# A nanobody against a Campylobacter DUF4406 protein

A methionine, with its flexible, sulfur-containing side chain, sits at the very start of the target's sequence and forms part of the site examined here. The target is a DUF4406 domain-containing protein from Campylobacter, or possibly one domain of it, and the binder is a 115-residue nanobody. All structures and binding effects described here are inferred by computation, and none has been measured.

Target sequence: MRIYIATPYEAILRNGYTTLRVKSEATLGISRARALFSSSCELFSPVLEWGSRHKDMPRVEVMKLCFKALDSCDLLFIPTLLHTTDSKGIYDEWVRAKANGKMILFESAKVASLFESKLVCDEL

Starting nanobody: EVQLVESGGGLVQAGESLRLSCAASGSISSESSWGWYRQPPGKQREGVAAIFPKGLTWYAESVKGRFAISKANAKNTVYLQMNSLRPEDTAVYYCKVYNRGDSYWGQGTQVTVSS

This is the structural model for those sequences.
């Protein structure tokens, strides 16, 4: 299986941390995915793959690349990391994955409930 | 090269059960992951259940508590036990295996649930 690892980027920076913290949280996300999934699963981190290569790119264009990669994956994994719950990027990835019938796994059921409550509010 | 054959589909009444099987030909690694997907009439294909080598399972929210995925490694076979079937479970069901860096799909089996 090809697994998309959704980790925070803008939410970490907006809260006074650096790109070093962004990368360390993404590395932790990969470690948690490796503990859950077999070594035959392909793990993809958009943050580790593209974060420094596209740092000057507008956020909208980065999200388009992320959506293309997500659409080619079988499962969206959302680990519970620093500012996961208030990440717009992760929320947008989650909404797209739901709309496209992707498999979605949260590390925490509480975080999954928070995302579901945001969706209900947006639909009302 | 791996080929997958689904079986066990059919027409059933709401509340009944079905068991789907997916048999793989060829060499399957014990590190393979398996998934069940379904395509309801007029809708896109969606994930239903997955099983990973370390025993982790995943289920779509709509099937949790009703469907169970299992595998028999000695038979290169994955199963989907579908209990308490509902009309909205009507779909073509596909299995998928991720084996040694490649993914393979079955051709699908029809499940129809009448009220």
């Amino acid at each position: 299986m090809r697994i998309y690892i959704a980790t925070p980027y803008e939410a970490i920076l907006r809260n006074g941390y650096t790109t070093l913290r962004v990368k360390s949280e993404a590395t932790l996300g990969i470690s948690r995915a490796r503990a859950l999934f077999s070594s035959s699963c392909e793990l993809f981190s958009p943050v580790l793959e593209w974060g420094s290569r596209h740092k000057d790119m507008p956020r909208v264009e980065v999200m388009k690349l992320c959506f293309k990669a997500l659409d080619s994956c079988d499962l969206l994994f959302i680990p519970t990391l620093l500012h996961t719950t208030d990440s717009k990027g992760i929320y947008d990835e989650w909404v797209r994955a739901k709309a496209n019938g992707k498999m979605i796994l949260f590390e925490s059921a509480k975080v999954a409930s928070l995302f579901e409550s945001k969706l209900v509010c947006d639909e009302l | 090269e791996v080929q997958l054959v689904e079986s066990g589909g059919g027409l059933v009444q709401a509340g009944e059960s079905l068991r789907l099987s997916c048999a793989a030909s060829g060499s399957i690694s014990s590190e393979s992951s398996w998934g069940w997907y379904r395509q309801p009439p007029g809708k896109q294909r969606e994930g239903v259940a997955a099983i990973f080598p370390k025993g982790l399972t995943w289920y779509a929210e709509s099937v949790k508590g009703r469907f169970a995925i299992s595998k028999a490694n000695a038979k290169n076979t994955v199963y989907l036990q579908m209990n308490s079937l509902r009309p909205e479970d009507t779909a073509v069901y596909y299995c998928k295996v991720y084996n040694r860096g490649d993914s393979y799909w079955g051709q699908g089996t029809q499940v129809t649930v009448s009220s």

Numbering runs sequentially along each chain and follows no antibody scheme. Every mutation is in the nanobody, and each variant is built from and compared with the current lead, the best design so far. At first this is the starting nanobody, which the model cannot place reliably on the target.

## CDR2 and the neighbouring loops

F52L replaces an aromatic residue in CDR2 with a smaller aliphatic one, and the variant is expected to be a weaker binder. Neither design docks convincingly, so no particular contact can be blamed. Phe52 stays.

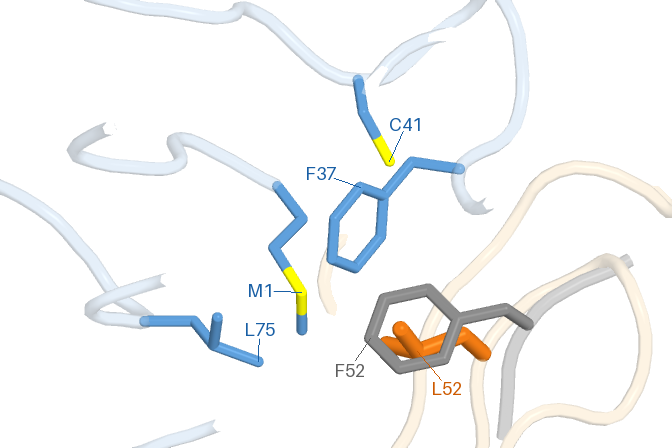
Close-up of F52L near target Met1, Phe37, Cys41 and Leu75, with the old side chain in gray, the new one in orange and target residues in blue. Throughout, dashed lines are the polar contacts of just the one model drawn; the text goes by what most predictions agree on, which may be fewer bonds.

With F52D, the modelled interaction also gets weaker. Aspartate puts a negative charge in place of a hydrophobic ring, but the placement is again too uncertain to show why that matters.

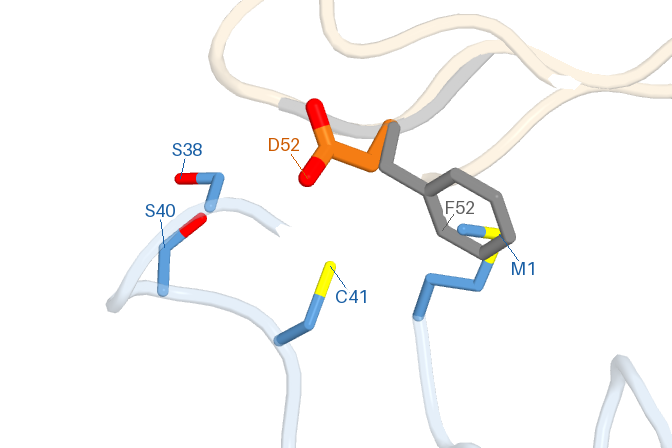
F52D near target Met1, Ser38, Ser40 and Cys41, with the old binder laid onto the new pose.

S33Q in CDR1, L56Y and W58Y in CDR2, and Y98V in CDR3 come together, and the modelled interface deteriorates. There are still no dependable contacts to interpret, and the four effects cannot be separated. The starting design remains the current lead.

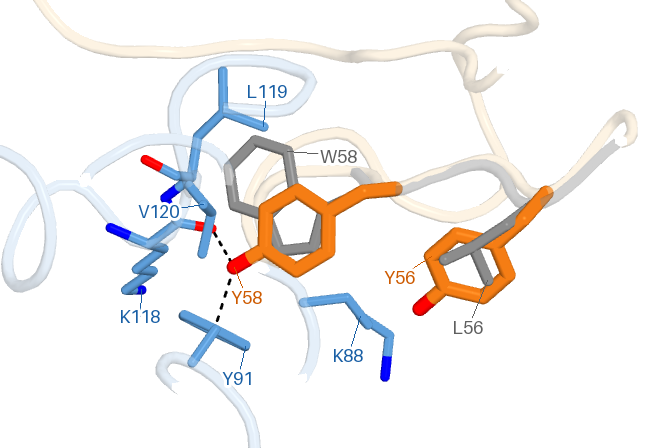
W58Y and L56Y with target Lys88, Tyr91, Lys118, Leu119 and Val120, the old binder laid onto the new pose.

## CDR3 and the surface around target Met1 and Asp74

Y98W enlarges an aromatic side chain in CDR3, and the modelled interface improves greatly. The nanobody now settles into a well-defined position, with Trp98 lying against target Met1 and Asp74 and hydrogen bonding to Asp74. An indole plausibly suits this spot because it offers both a broad face for the methionine and an NH for the aspartate. This variant becomes the current lead.

The rest of the interface can now be read. The nanobody's Lys96 forms a salt bridge with target Asp74. In CDR2, Phe52 rests on target Met1 and Phe37, Leu56 on Leu36 and Phe37, and Ala50 on Met103. Trp58 lies along the target strand from Met103 to Leu105 and hydrogen bonds to the backbone of Ile104.

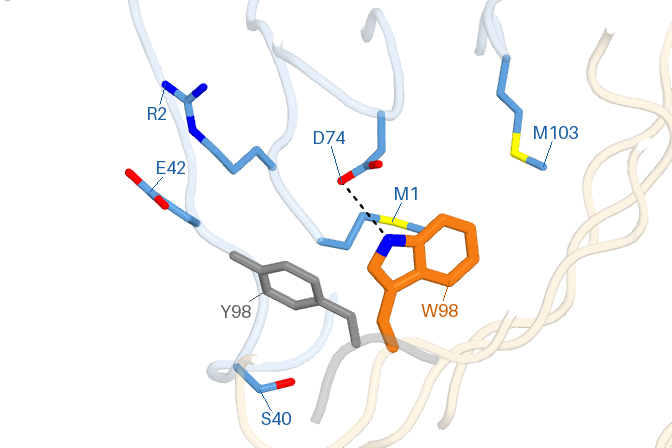
Y98W among target Met1, Arg2, Ser40, Glu42, Asp74 and Met103.

A variant combining A50S, F52H and W58Y in CDR2 with K96N in CDR3 is expected to be a much weaker binder. It no longer has a reliable placement. Serine and histidine make two hydrophobic contact points more polar, tyrosine offers the target strand a smaller ring, and asparagine cannot form the salt bridge to target Asp74. Any of these could contribute, and none is kept.

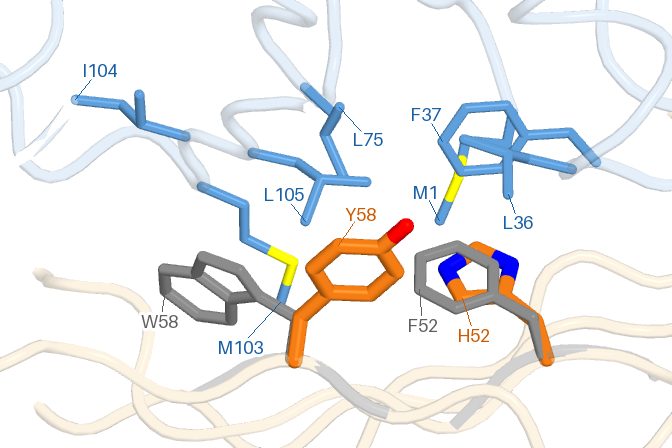
W58Y and F52H with target Met1, Leu36, Phe37, Leu75 and Met103 to Leu105, the variant laid onto the earlier design's pose.

When E31M, L56F, W98Y and G101S are made together, the modelled interaction gets far weaker. The docking becomes uncertain again. In the current lead, the backbone of Glu31 in CDR1 hydrogen bonds to target Ser40, while Gly101 in CDR3 has no lasting contact. Undoing Trp98 is the natural suspect, though the bulkier residue beside target Leu36 and Phe37 may also matter.

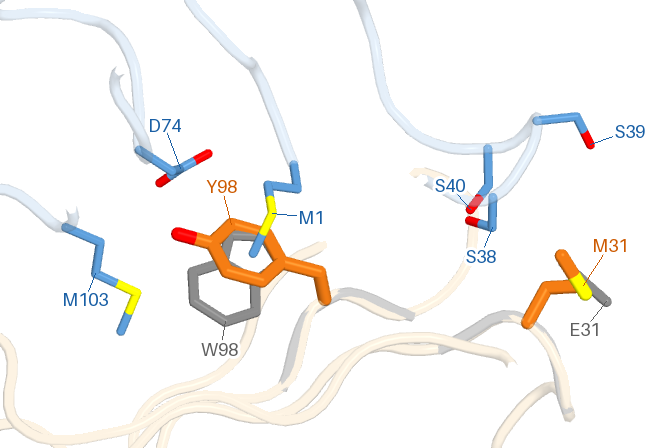
W98Y and E31M with target Met1, Ser38 to Ser40, Asp74 and Met103, the variant laid onto the earlier design's pose.

The combination S33R, F52L, L56V and W98Y makes the modelled interface deteriorate sharply. No convincing binding position remains. Ser33, which only grazes target Met1 and Cys41, becomes long and positively charged, while both CDR2 mutations shrink side chains that cover target Phe37. With Trp98 removed as well, the loss cannot be assigned to one mutation.

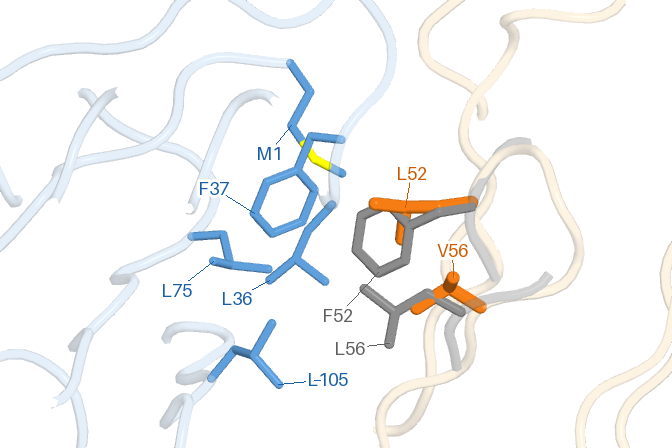
F52L and L56V with target Met1, Leu36, Phe37, Leu75 and Leu105, the variant laid onto the earlier design's pose.

## CDR1 and the target's serine loop

E31D, S33A, F52W and W98Y together give a variant expected to bind much more weakly. This one does hold a defined position, and it even gains contacts. Asp31 hydrogen bonds along the target loop from Ser38 to Ser40, Trp52 reaches Leu75 as well as Met1 and Phe37, and Lys54 bonds to the backbone of target Arg34. Ala33 only brushes target Met1 and Ser38.

Tyr98, however, touches Met1 without the packing and hydrogen bond that tryptophan gives to Asp74. That loss may outweigh the gains, although the mutations are not separated here. Extra contacts alone do not make a better design, and the current lead stays.

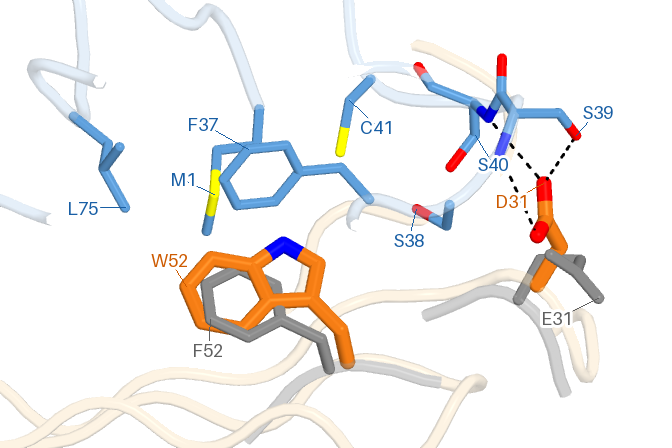
F52W and E31D with target Met1, Phe37, Ser38 to Ser40, Cys41 and Leu75.

E31D alone leaves the modelled interaction essentially unchanged. The shorter acid keeps the hydrogen bond to target Ser40 and adds some packing against it. The bond comes from the nanobody's backbone, which may explain why side-chain length matters so little. The mutation is not adopted at this step.

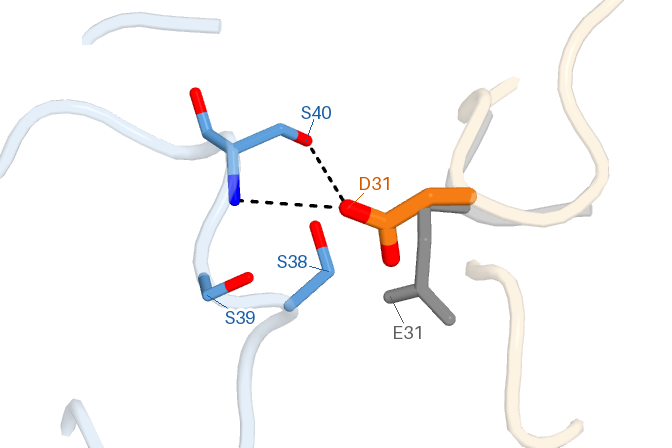
E31D beside target Ser38, Ser39 and Ser40.

With E31D, S32A and S33D in CDR1 and T57I in CDR2, the modelled interface improves. Asp31 keeps the backbone bond to target Ser40, and Asp33 packs against Met1, which serine only skimmed. Ala32 and Ile57, like the residues they replace, make no consistent contact.

Nearby, the nanobody's Pro53 eases away from target Ser38, while Lys54 packs on Phe37 and hydrogen bonds to the backbones of Arg34 and Phe37. The benefit may come from closer packing at Met1 and a better-seated CDR2, but no single mutation can be credited. All four are carried forward into the new current lead.

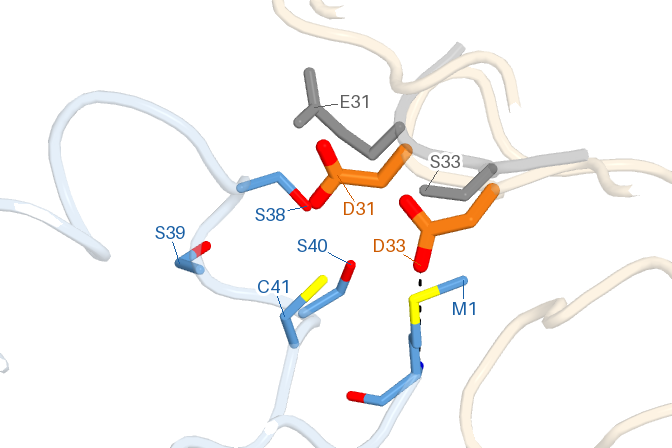
E31D and S33D with target Met1, Ser38 to Ser40 and Cys41.

D33N, P53G, I57T and the CDR3 mutation D102R yield a variant expected to bind about as well as the current lead. Asn33 still packs on target Met1, suggesting that this contact does not need a negative charge. Gly53 loses proline's faint touch on target Ser38, and positions 57 and 102 have no regular contact before or after. Phe52 gains target Leu75, while Lys54 loses its bond to the Phe37 backbone. Opposing effects may cancel, and the current lead is retained.

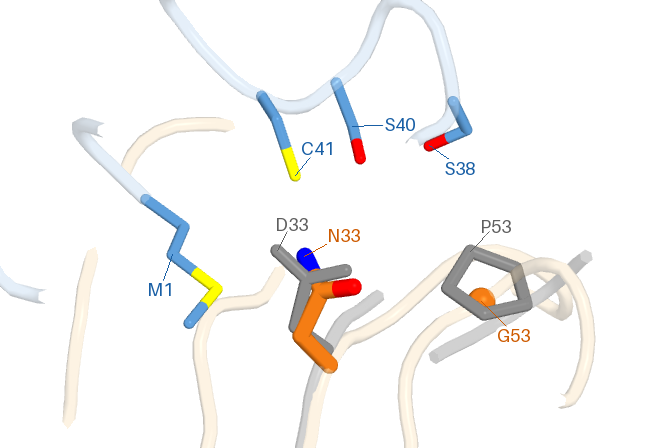
D33N and P53G near target Met1, Ser38, Ser40 and Cys41.

## The patch formed by target Met1, Phe37 and Met103

After A50P, at the base of CDR2, the modelled interaction gets much weaker. Proline packs on target Met103 just as alanine does, but contacts shift elsewhere. The backbone bond of Asp31 moves from target Ser40 to Ser38, Asp33 also bonds to Ser38, and Phe52 reaches Leu75. Lys54 loses its hydrogen bonds to the target backbone at Arg34 and Phe37. Proline lacks a backbone NH and restricts the chain, so it may distort the support for CDR2. Ala50 is kept.

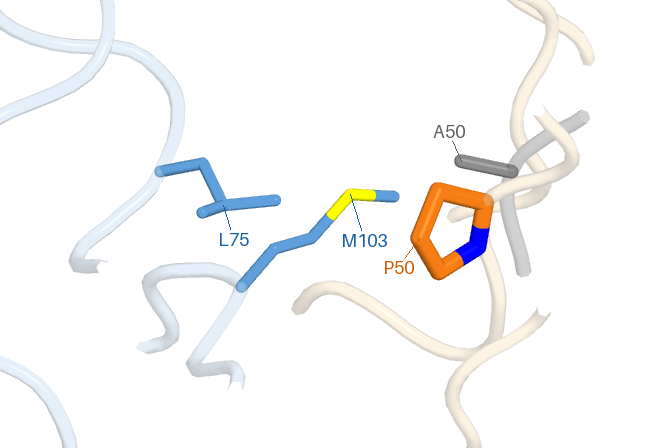
A50P next to target Leu75 and Met103.

W98Y, now on its own, is expected to make a far weaker binder. The nanobody loses its defined position on the target, which shows that the later CDR1 and CDR2 mutations do not make Trp98 dispensable. Tyrosine is aromatic and can donate a hydrogen bond, but its shape and donor position apparently serve target Met1 and Asp74 less well.

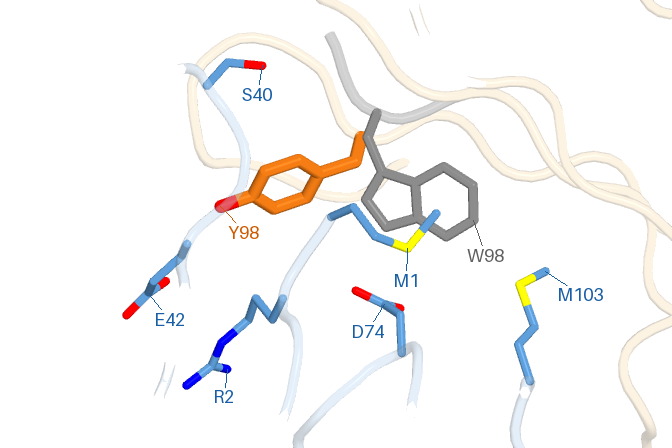
W98Y among target Met1, Arg2, Ser40, Glu42, Asp74 and Met103.

Under D33E, F52Y, K54H and L56K, the modelled interface deteriorates severely. The variant cannot be placed with confidence. Glutamate lengthens the side chain at target Met1, and the other mutations all alter residues that pack on target Phe37: tyrosine adds a hydroxyl, histidine lacks lysine's reach to the target backbone, and lysine puts a charge in place of leucine. Disturbing that cluster is a plausible cause, though the individual effects are unresolved.

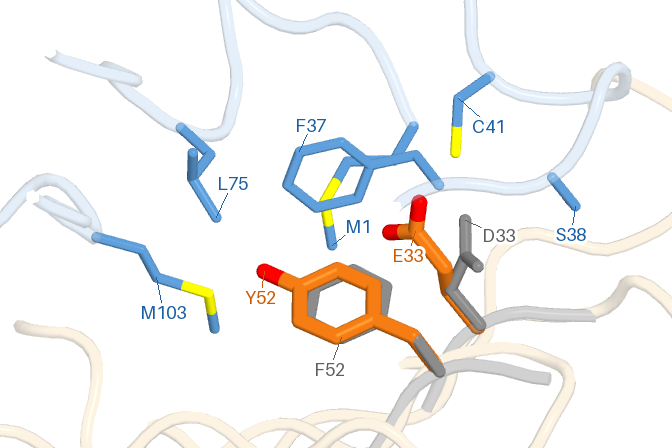
F52Y and D33E with target Met1, Phe37, Ser38, Cys41, Leu75 and Met103, the variant laid onto the earlier design's pose.

For W98L, the modelled interaction gets far weaker. The docking is no longer reliable. Leucine is hydrophobic, but it has neither the indole's broad face for target Met1 nor a side-chain donor for Asp74. Taken with the tyrosine result, this suggests that the position needs tryptophan's particular combination of size and hydrogen bonding.

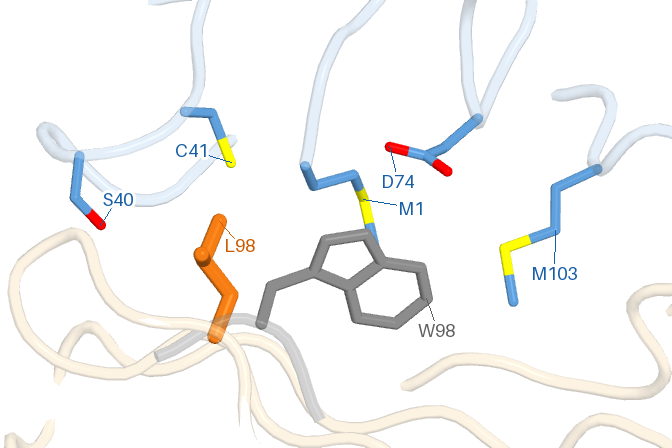
W98L near target Met1, Ser40, Cys41, Asp74 and Met103.

The L56H variant is expected to be a much weaker binder. Leu56 packs on target Phe37 in the current lead, whereas the histidine version finds no dependable position. A flat, polar imidazole is probably a poor substitute for a branched hydrocarbon against this ring.

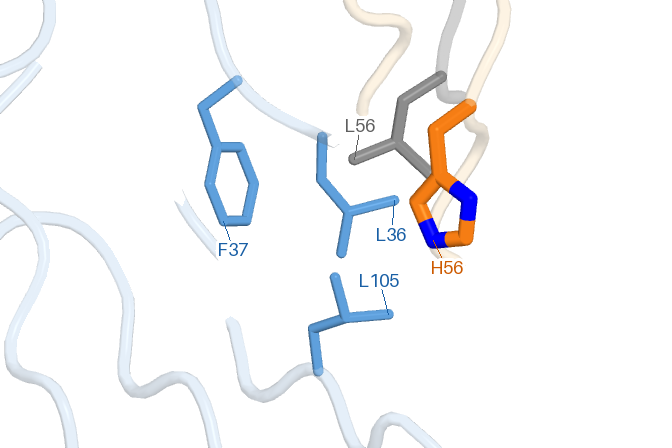
L56H beside target Leu36, Phe37 and Leu105.

L56E changes the same residue to an acid, and the modelled interface deteriorates steeply. Again the placement becomes uncertain. A carboxylate is costly to shield from water, and target Phe37 offers no opposite charge in return. Both single mutations point to a need for nonpolar packing here, and Leu56 stays.

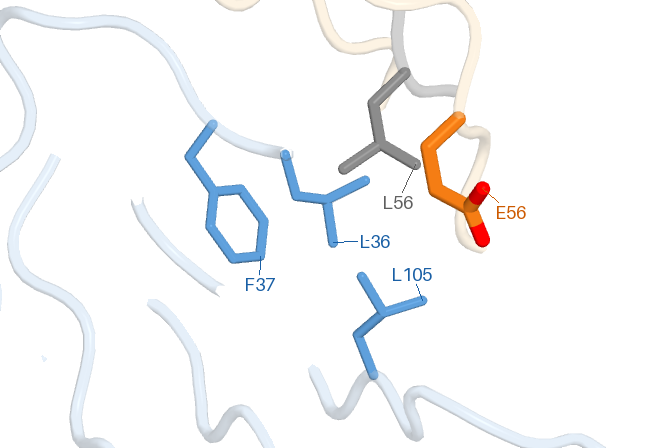
L56E beside target Leu36, Phe37 and Leu105.

With D33F in CDR1, the modelled interaction gets much weaker. Yet Phe33 still packs on target Met1, Phe52 gains Leu75, and Pro53 packs on Ser38. These contacts do not explain the result. The ring may crowd a spot that accommodates the smaller aspartate and asparagine, but that is conjecture. Asp33 is retained.

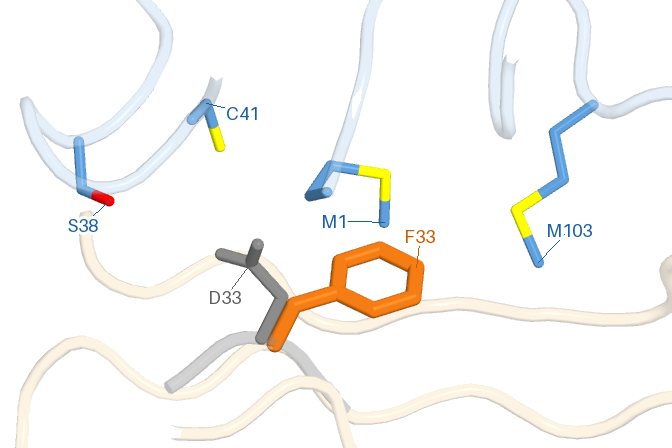
D33F near target Met1, Ser38, Cys41 and Met103.

## The whole interface

The best design overall carries Y98W together with E31D, S32A, S33D and T57I. It has a confidently modelled interface and is expected to be a far stronger binder than the starting nanobody.

Final nanobody: EVQLVESGGGLVQAGESLRLSCAASGSISSDADWGWYRQPPGKQREGVAAIFPKGLIWYAESVKGRFAISKANAKNTVYLQMNSLRPEDTAVYYCKVWNRGDSYWGQGTQVTVSS

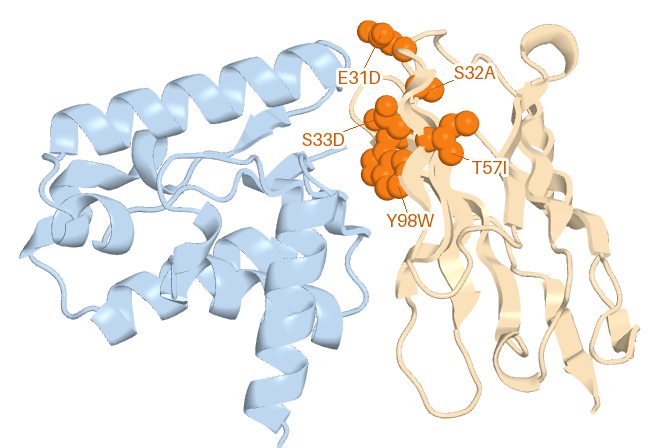
The final complex, with the target in pale blue, the nanobody in pale orange and the side chains that differ from the start as orange spheres.

The predictions favor, above all, tryptophan at nanobody position 98, where it covers target Met1 and hydrogen bonds to Asp74. They also favor a nonpolar cover for target Phe37, supplied by Leu56 and Phe52, with Phe52 reaching Met1 too. Beside them, Lys54 packs on Phe37 and bonds to the target backbone. Position 33 appears to suit a compact polar residue against Met1, and position 31, which holds target Ser40 through its backbone, accepts either acid.

Along the target strand, the predictions favor keeping the small Ala50 against Met103. Trp58 on that strand and the Lys96 salt bridge to Asp74 look worth preserving, although neither is tested alone. The nanobody's framework also takes part, in contacts that no variant probes: Tyr37 meets target Met103, Gln44 meets Asn100, and Glu46 and the backbone of Gly47 engage target Gly101.

The predictions disfavor tyrosine or leucine at nanobody position 98, polar or charged residues at 56, proline at 50 and a bulky ring at 33. They reward preserving the fit around target Met1, Phe37 and Asp74 more reliably than they reward adding contacts.